The target was a MoaD/ThiS family protein from Bacteroidota.

Target sequence: MGRANVIINFVKINHKAQMKINLTFFGKFRSLAENKTIEIQDETSLQSLINELKTIYPEIKNEDFLMMVNETFQNPKTVLNDGDKVSVISVVDGG

Starting binder sequence: SKKERREAAKRALRGALRRLRRKVRRALRDGRISEDFFRYLLRLITKFERAMLSVLDFADDDLEKAIRFVKRATASFVESINEQLAAQ

Structure prediction before any mutation:
């Protein structure tokens, strides 16, 4: 069961509408993937996406990380829009 | 050099966040925010700082892109904290 299962689940959940989100990984997560476009259910919140990403990417599940939407800091309840750029950013230990 | 550019970006980041922390501490002293909200904001600022340092530390051939991202992200974050302070 790989990352493909989560993408399929997003499509199956939304029988009417999908939207495309552009994922970008920063910091030590840069090796997880190239920039990736995923399809998710329309009206998905940032928090819901965060929860799903923890399922897809075991590398971040137990890590501290930050999410940005279109290079802005957003409330986790923010509803994502088609074409949004979502950045997943690792947090370094100490500075 | 890349080393010098990276360190300059880190200094700018740290300077901006130091100013932001002072503003948050002043809000607590003035009674404009609770102790719980104060601790939350400081944790958030520190988490943001560590995330931006991670962006800069792991960048190499993409360092200029990373620096632009960090500058824009930091401005947005500062604005967000200022808005949260004003809403109290």
């Amino acid at each position: 069961m790989g990352r493909a299962n989560v993408i399929i689940n997003f499509v199956k959940i939304n029988h009417k509408a999908q939207m495309k989100i552009n994922l970008t990984f920063f910091g030590k997560f840069r090796s997880l993937a190239e920039n990736k476009t995923i399809e998710i259910q329309d009206e998905t919140s940032l928090q819901s996406l965060i929860n799903e990403l923890k399922t897809i990417y075991p590398e971040i599940k137990n890590e501290d990380f930050l999410m940005m939407v279109n290079e802005t800091f957003q409330n986790p309840k923010t509803v994502l829009n088609d074409g949004d750029k979502v950045s997943v950013i690792s947090v370094v230990d100490g500075g | 050099s890349k080393k010098e550019r990276r360190e300059a970006a880190k200094r700018a980041l740290r300077g901006a966040l130091r100013r932001l922390r002072r503003k948050v501490r002043r809000a607590l002293r003035d009674g404009r925010i609770s102790e719980d909200f104060f601790r939350y904001l400081l944790r958030l600022i520190t988490k943001f700082e560590r995330a931006m340092l991670s962006v800069l530390d792991f960048a190499d051939d993409d360092l200029e892109k990373a620096i632009r991202f960090v500058k824009r992200a930091t401005a947005s974050f500062v604005e967000s904290i200022n808005e949260q302070l004003a809403a109290q």

All structures and mutational effects described here were computed, and none was measured experimentally.

The first mutant, p.Phe77Tyr, was expected to be a weaker binder than the starting design, which remained the working design. Either ring at this helix 3 position lay against target Phe73, but the mutant lost the contact between binder Leu44 and that residue. The added hydroxyl may have disturbed the neighbouring packing.

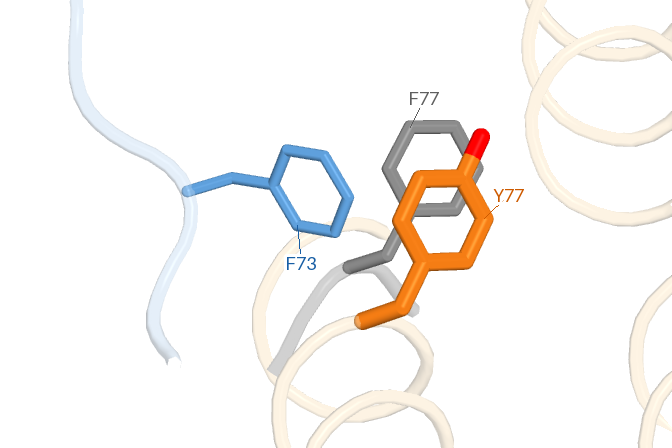
Binder mutation p.Phe77Tyr beside target Phe73, with the old side chain in gray, the new one in orange and target residues in blue. Only one of the repeated predictions is pictured each time, with dashes for its possible hydrogen bonds; the discussion ignores those that don't recur across predictions.

Combining p.Ser54Tyr with p.Ser76Asn was predicted to be strongly deleterious. Binder Ser54 had hydrogen-bonded to target Ser90 and touched Val92, while binder Ser76 had bonded to the backbone of target Phe73. The mutant could not be placed reliably on the target. A tyrosine may have been too bulky for the serine's site, although the two effects were not separated.

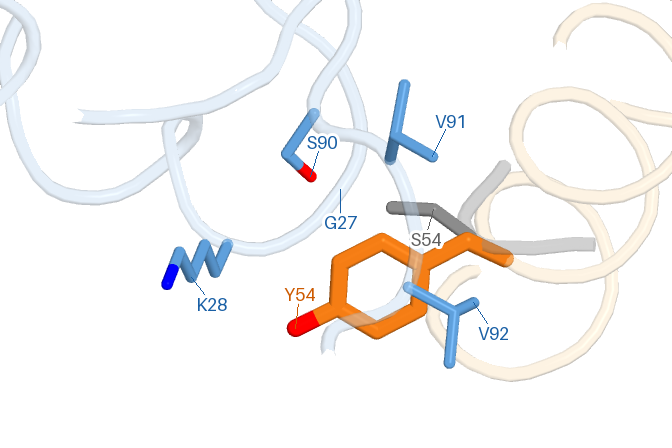
Mutation p.Ser54Tyr among target Gly27, Lys28, Ser90, Val91 and Val92.

With p.Asp57Glu and p.Ser80Gln, predicted affinity was higher, and this mutant became the working design. Binder Ser80 had only grazed target Phe73, whereas the longer glutamine rested against it and hydrogen-bonded to its backbone. Elsewhere, binder Lys65 gained contact with target Phe26, and binder Phe77 left target Phe73. Since binder Glu57 made no persistent contact, Gln80 seemed the likelier source of the gain.

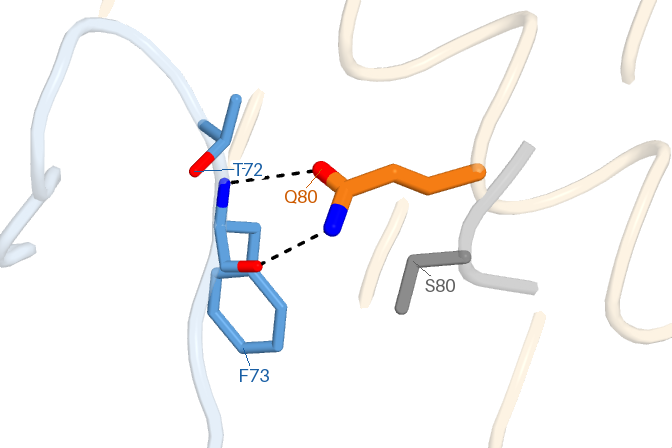
Mutation p.Ser80Gln beside target Thr72 and Phe73.

The pair p.Lys47Arg and p.Phe58Ile, both in helix 2, was expected to hurt considerably. Arginine preserved the salt bridge to target Asp64 and the hydrogen bond to the backbone of target Phe65, and isoleucine still covered target Gly27 and Lys28. Between them, however, binder Arg50 lost its packing against target Val92, and binder Ser54 its bond to the backbone of target Ser90, suggesting that the helix sat less well.

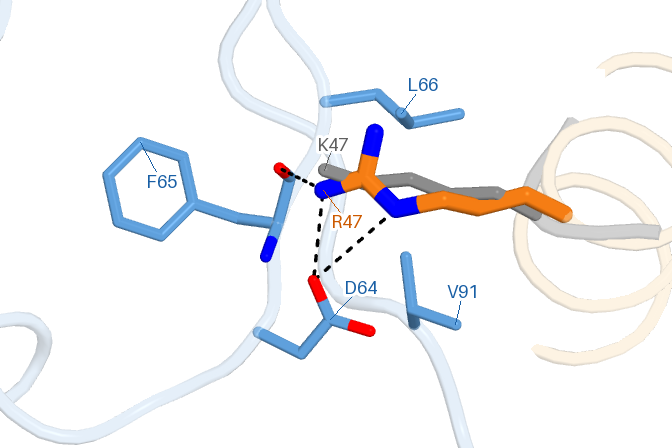
Mutation p.Lys47Arg with target Asp64, Phe65, Leu66 and Val91.

A mutant carrying p.Arg50Asp and p.Gln80Val had much lower predicted affinity. Binder Arg50 had lain along target Val91 and Val92, whereas aspartate put a negative charge near target Asp93. Valine at position 80, which has no side-chain amide, lost the hydrogen bond to target Phe73 and scarcely reached it. Both charge repulsion and lost contacts probably contributed.

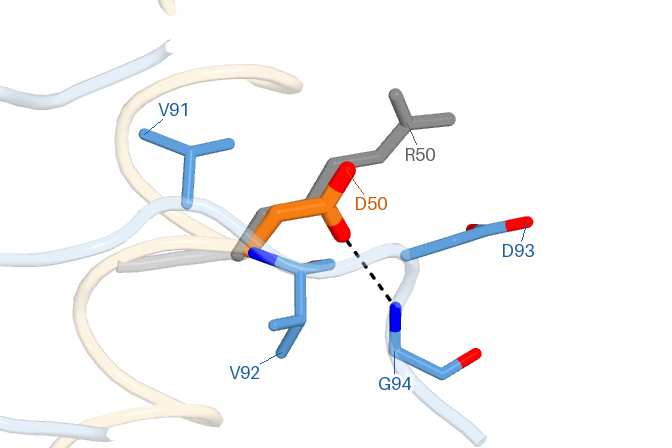
Mutation p.Arg50Asp alongside target Val91, Val92, Asp93 and Gly94.

Together, p.Asp62Gln and p.Lys65Phe were predicted to be deleterious. The neutral glutamine gave up the salt bridge from the binder's loop to target Arg30, while phenylalanine met target Phe26, as the lysine already had. Packing of binder Met52 and Ser54 against the target also lapsed. The aromatic ring apparently did not compensate for these losses.

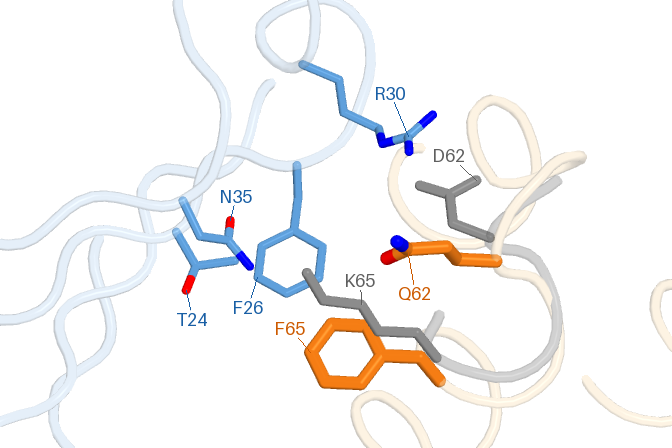
Mutations p.Lys65Phe and p.Asp62Gln with target Thr24, Phe26, Arg30 and Asn35.

When p.Ala51Glu accompanied p.Lys65Phe, the result was expected to be a far weaker binder. Binder Ala51 had nestled against target Leu66 and Ile89, and no dependable arrangement of the mutant complex emerged. Forcing a larger, charged side chain against these hydrophobic strand residues was a plausible cause, though neither mutation was examined alone.

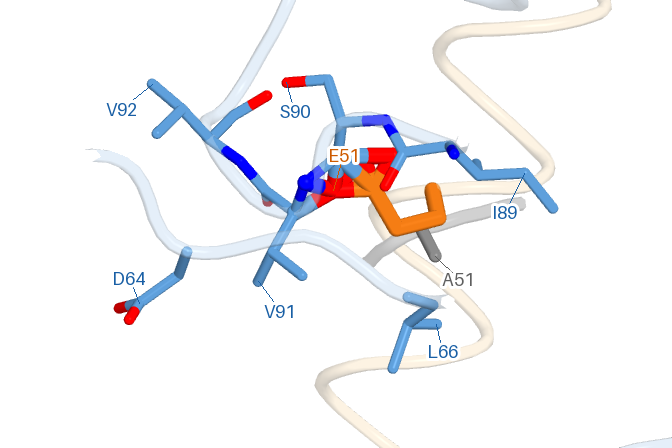
Mutation p.Ala51Glu among target residues including Asp64, Leu66, Ile89 and Val91.

Mutations p.Arg14Gln and p.Tyr40Phe were jointly expected to hurt. Binder Arg14, in helix 1, had merely brushed target Gly95, and neither new side chain engaged the target consistently. Binder Leu44 and Phe48 lost contacts while Lys47 and Phe77 gained others, so the contacts offered no clear explanation.

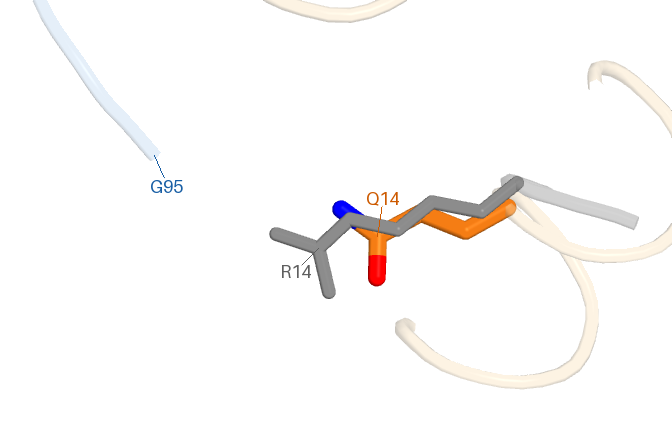
Mutation p.Arg14Gln shown with target Gly95.

For p.Leu53Ile with p.Gln80Arg, predicted affinity was lower than that of the working design. Isoleucine made closer contact with target Val92, but arginine only skimmed target Phe73, Gln74 and Asn75, without the glutamine's hydrogen bond. The salt bridge between binder Asp62 and target Arg30 also disappeared. These polar losses may have outweighed the added packing.

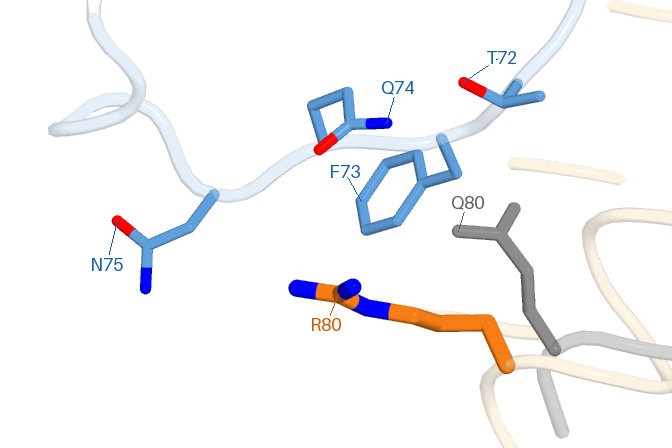
Mutation p.Gln80Arg near target Thr72, Phe73, Gln74 and Asn75.

Introducing p.Phe58Asp and p.Asp62Tyr was predicted to be highly deleterious. Binder Phe58 had covered target Gly27 and Lys28 and bonded through its backbone to target Arg30, the salt-bridge partner of binder Asp62. Modelling gave no trustworthy binding position for the mutant. Exchanging the places of an aromatic and an acidic residue probably spoiled the match to this target loop.

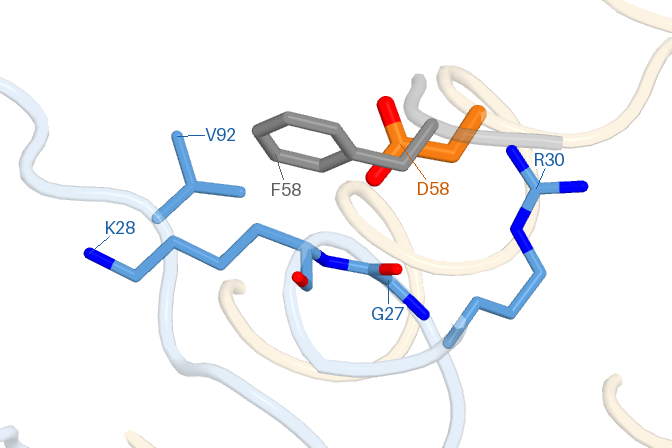
Mutation p.Phe58Asp with target Gly27, Lys28, Arg30 and Val92.

The mutant with p.Lys47Arg and p.Met52Tyr was expected to be a much weaker binder. Arginine retained the salt bridge to target Asp64 but not the bond to target Phe65, while tyrosine touched target Ile89 as methionine had. Binder Arg50 lost its packing against target Val92 in both mutants containing Arg47. This hinted that the bulkier arginine fitted less well than lysine, although each carried a second mutation.

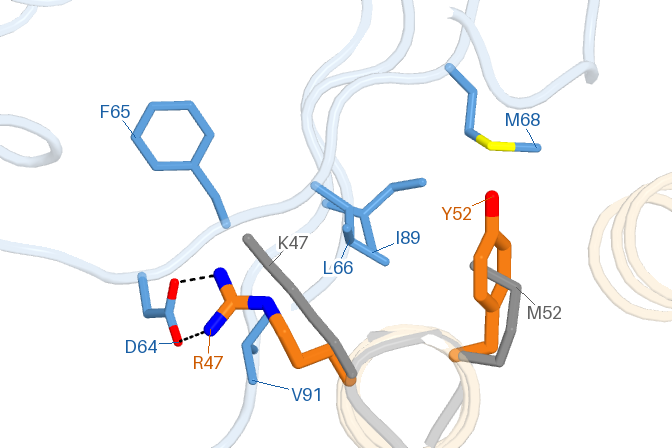
Mutations p.Lys47Arg and p.Met52Tyr with target Asp64, Phe65, Leu66, Met68, Ile89 and Val91.

Pairing p.Asp60Ser with p.Arg72Leu lowered predicted affinity. Serine in the binder's loop gained a hydrogen bond to target Arg30, but leucine in helix 3 surrendered the arginine's salt bridge and packing with target Glu71. Binder Lys65 also left target Phe26. The new bond was apparently worth less than the interactions removed.

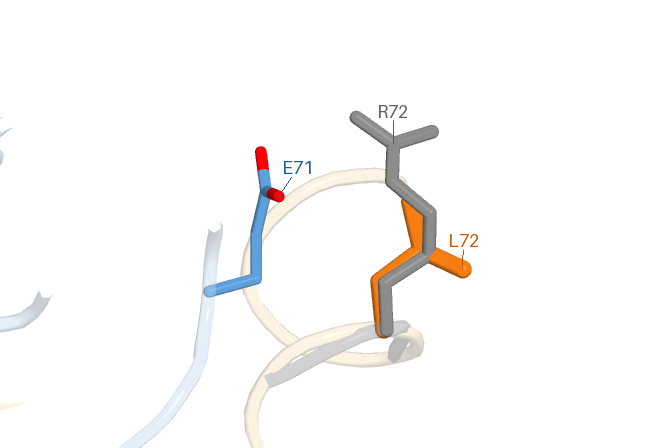
Mutation p.Arg72Leu beside target Glu71.

The single mutation p.Ala73Leu was predicted to be beneficial and was carried into the working design. Alanine in helix 3 had contacted target Met68, and leucine reached target Glu71 as well. Nearby contacts rearranged: binder Phe48 shifted from target Met68 to Leu66, binder Val55 loosened from target Phe26, and binder Lys65 traded that ring for a salt bridge with target Glu34. The larger hydrophobic side chain probably filled space that alanine had left open.

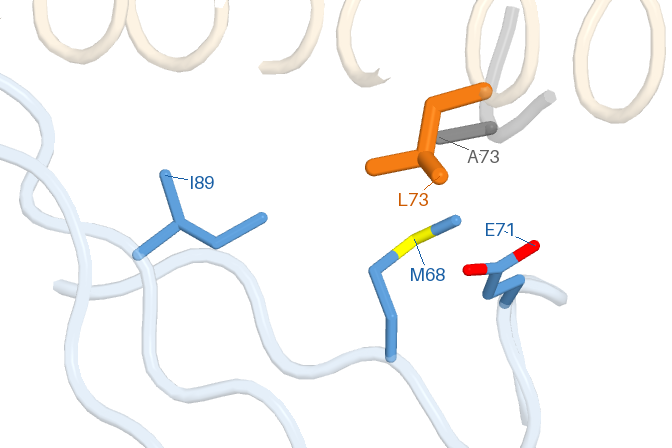
Mutation p.Ala73Leu among target Met68, Glu71 and Ile89.

Adding p.Val55Ile and p.Ser76Thr was expected to help, and both were retained. Binder Val55 had been at the margin of contact, whereas isoleucine, one carbon larger, settled against target Phe26 and Ile89. Threonine lacked the hydrogen bond that binder Ser76 had by then formed with the backbone of target Glu71. Better hydrophobic filling at position 55 was thus the more plausible explanation, though it was not isolated.

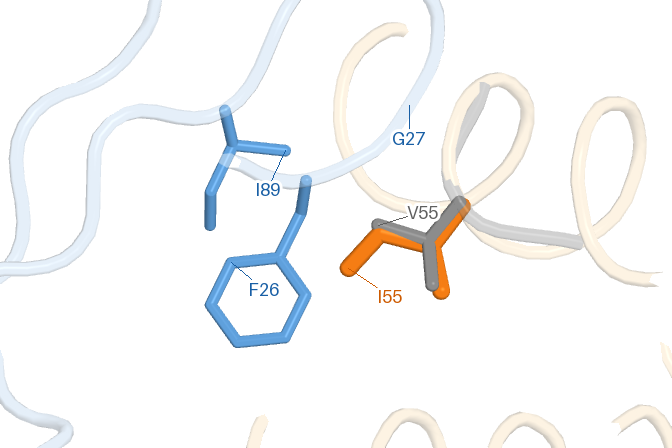
Mutation p.Val55Ile with target Phe26, Gly27 and Ile89.

With p.Ala51Tyr and p.Ile55Thr, predicted affinity was far lower. The replaced binder residues had together covered target Leu66, Ile89 and Phe26, and the mutant's placement was too uncertain to assign contacts. Tyrosine may have overcrowded the alanine's site, while threonine would have offered a smaller, more polar side chain to a hydrophobic patch.

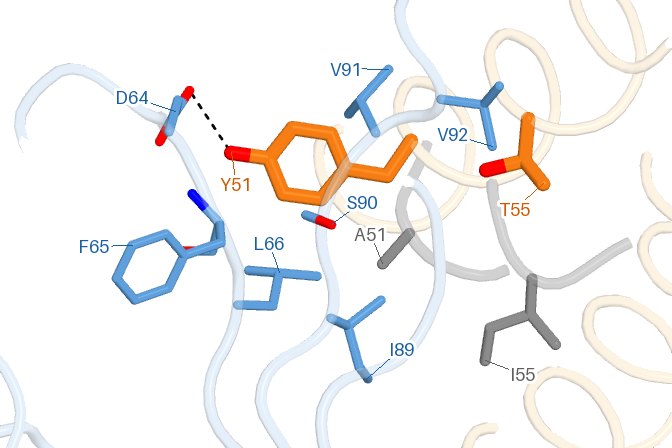
Mutations p.Ala51Tyr and p.Ile55Thr with target residues including Leu66, Ile89, Ser90 and Val91.

The combination of p.Leu73Ala and p.Gln80Glu was expected to hurt substantially. Restoring alanine removed this position's contact with target Glu71 and undid a mutation that had been favourable alone. Glutamate stayed only loosely near target Thr72 and Phe73 and lost the backbone hydrogen bond, plausibly because a carboxylate cannot donate one as an amide can.

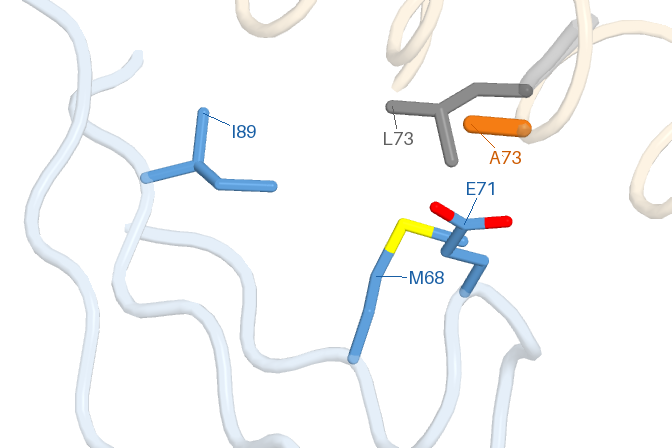
Mutation p.Leu73Ala beside target Met68, Glu71 and Ile89.

The best design overall therefore carried p.Val55Ile, p.Asp57Glu, p.Ala73Leu, p.Ser76Thr and p.Ser80Gln. It was expected to be a much stronger binder than the starting design, and its interface was predicted with confidence.

Final binder sequence: SKKERREAAKRALRGALRRLRRKVRRALRDGRISEDFFRYLLRLITKFERAMLSILEFADDDLEKAIRFVKRLTATFVEQINEQLAAQ

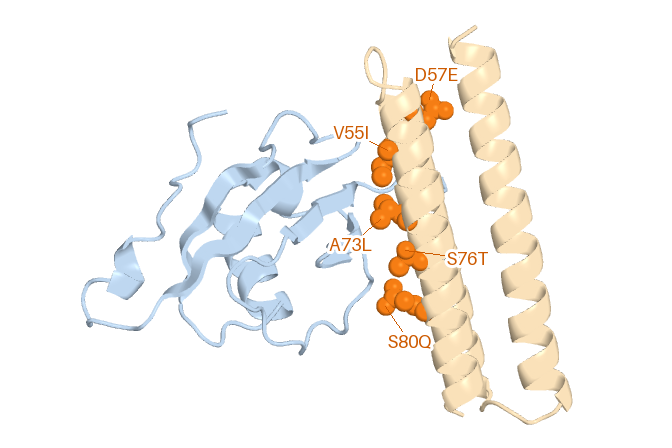
The whole final complex, with the target in pale blue, the binder in pale orange and the side chains that differ from the start as orange spheres.

Taken together, the predictions favoured a binder whose helices 2 and 3 covered target Phe26, Leu66, Met68 and Ile89 with hydrophobic side chains of suitable size. In the binder, this meant a small alanine at 51, a fuller isoleucine at 55 and leucine at 73, supported by Phe48 and Phe69. Binder Phe58 covered target Gly27 and Lys28, and binder Leu44 met target Phe73.

Around this core, the preferred design formed salt bridges from binder Lys47, Asp62 and Arg72 to target Asp64, Arg30 and Glu71, respectively. It also kept the long Arg50 along target Val91 and Val92, the small Ser54 bonded to target Ser90, and the amide of Gln80 at the backbone of target Phe73. The predictions disfavoured mutants with bulk or charge at binder position 51, tyrosine at 54 or 77, an acid at 50 or 58, arginine at 47, a neutral residue at 62 or 72, or a replacement for Gln80. Most of these preferences were inferred from paired mutations, and only those for leucine over alanine at 73 and phenylalanine over tyrosine at 77 rested on single changes.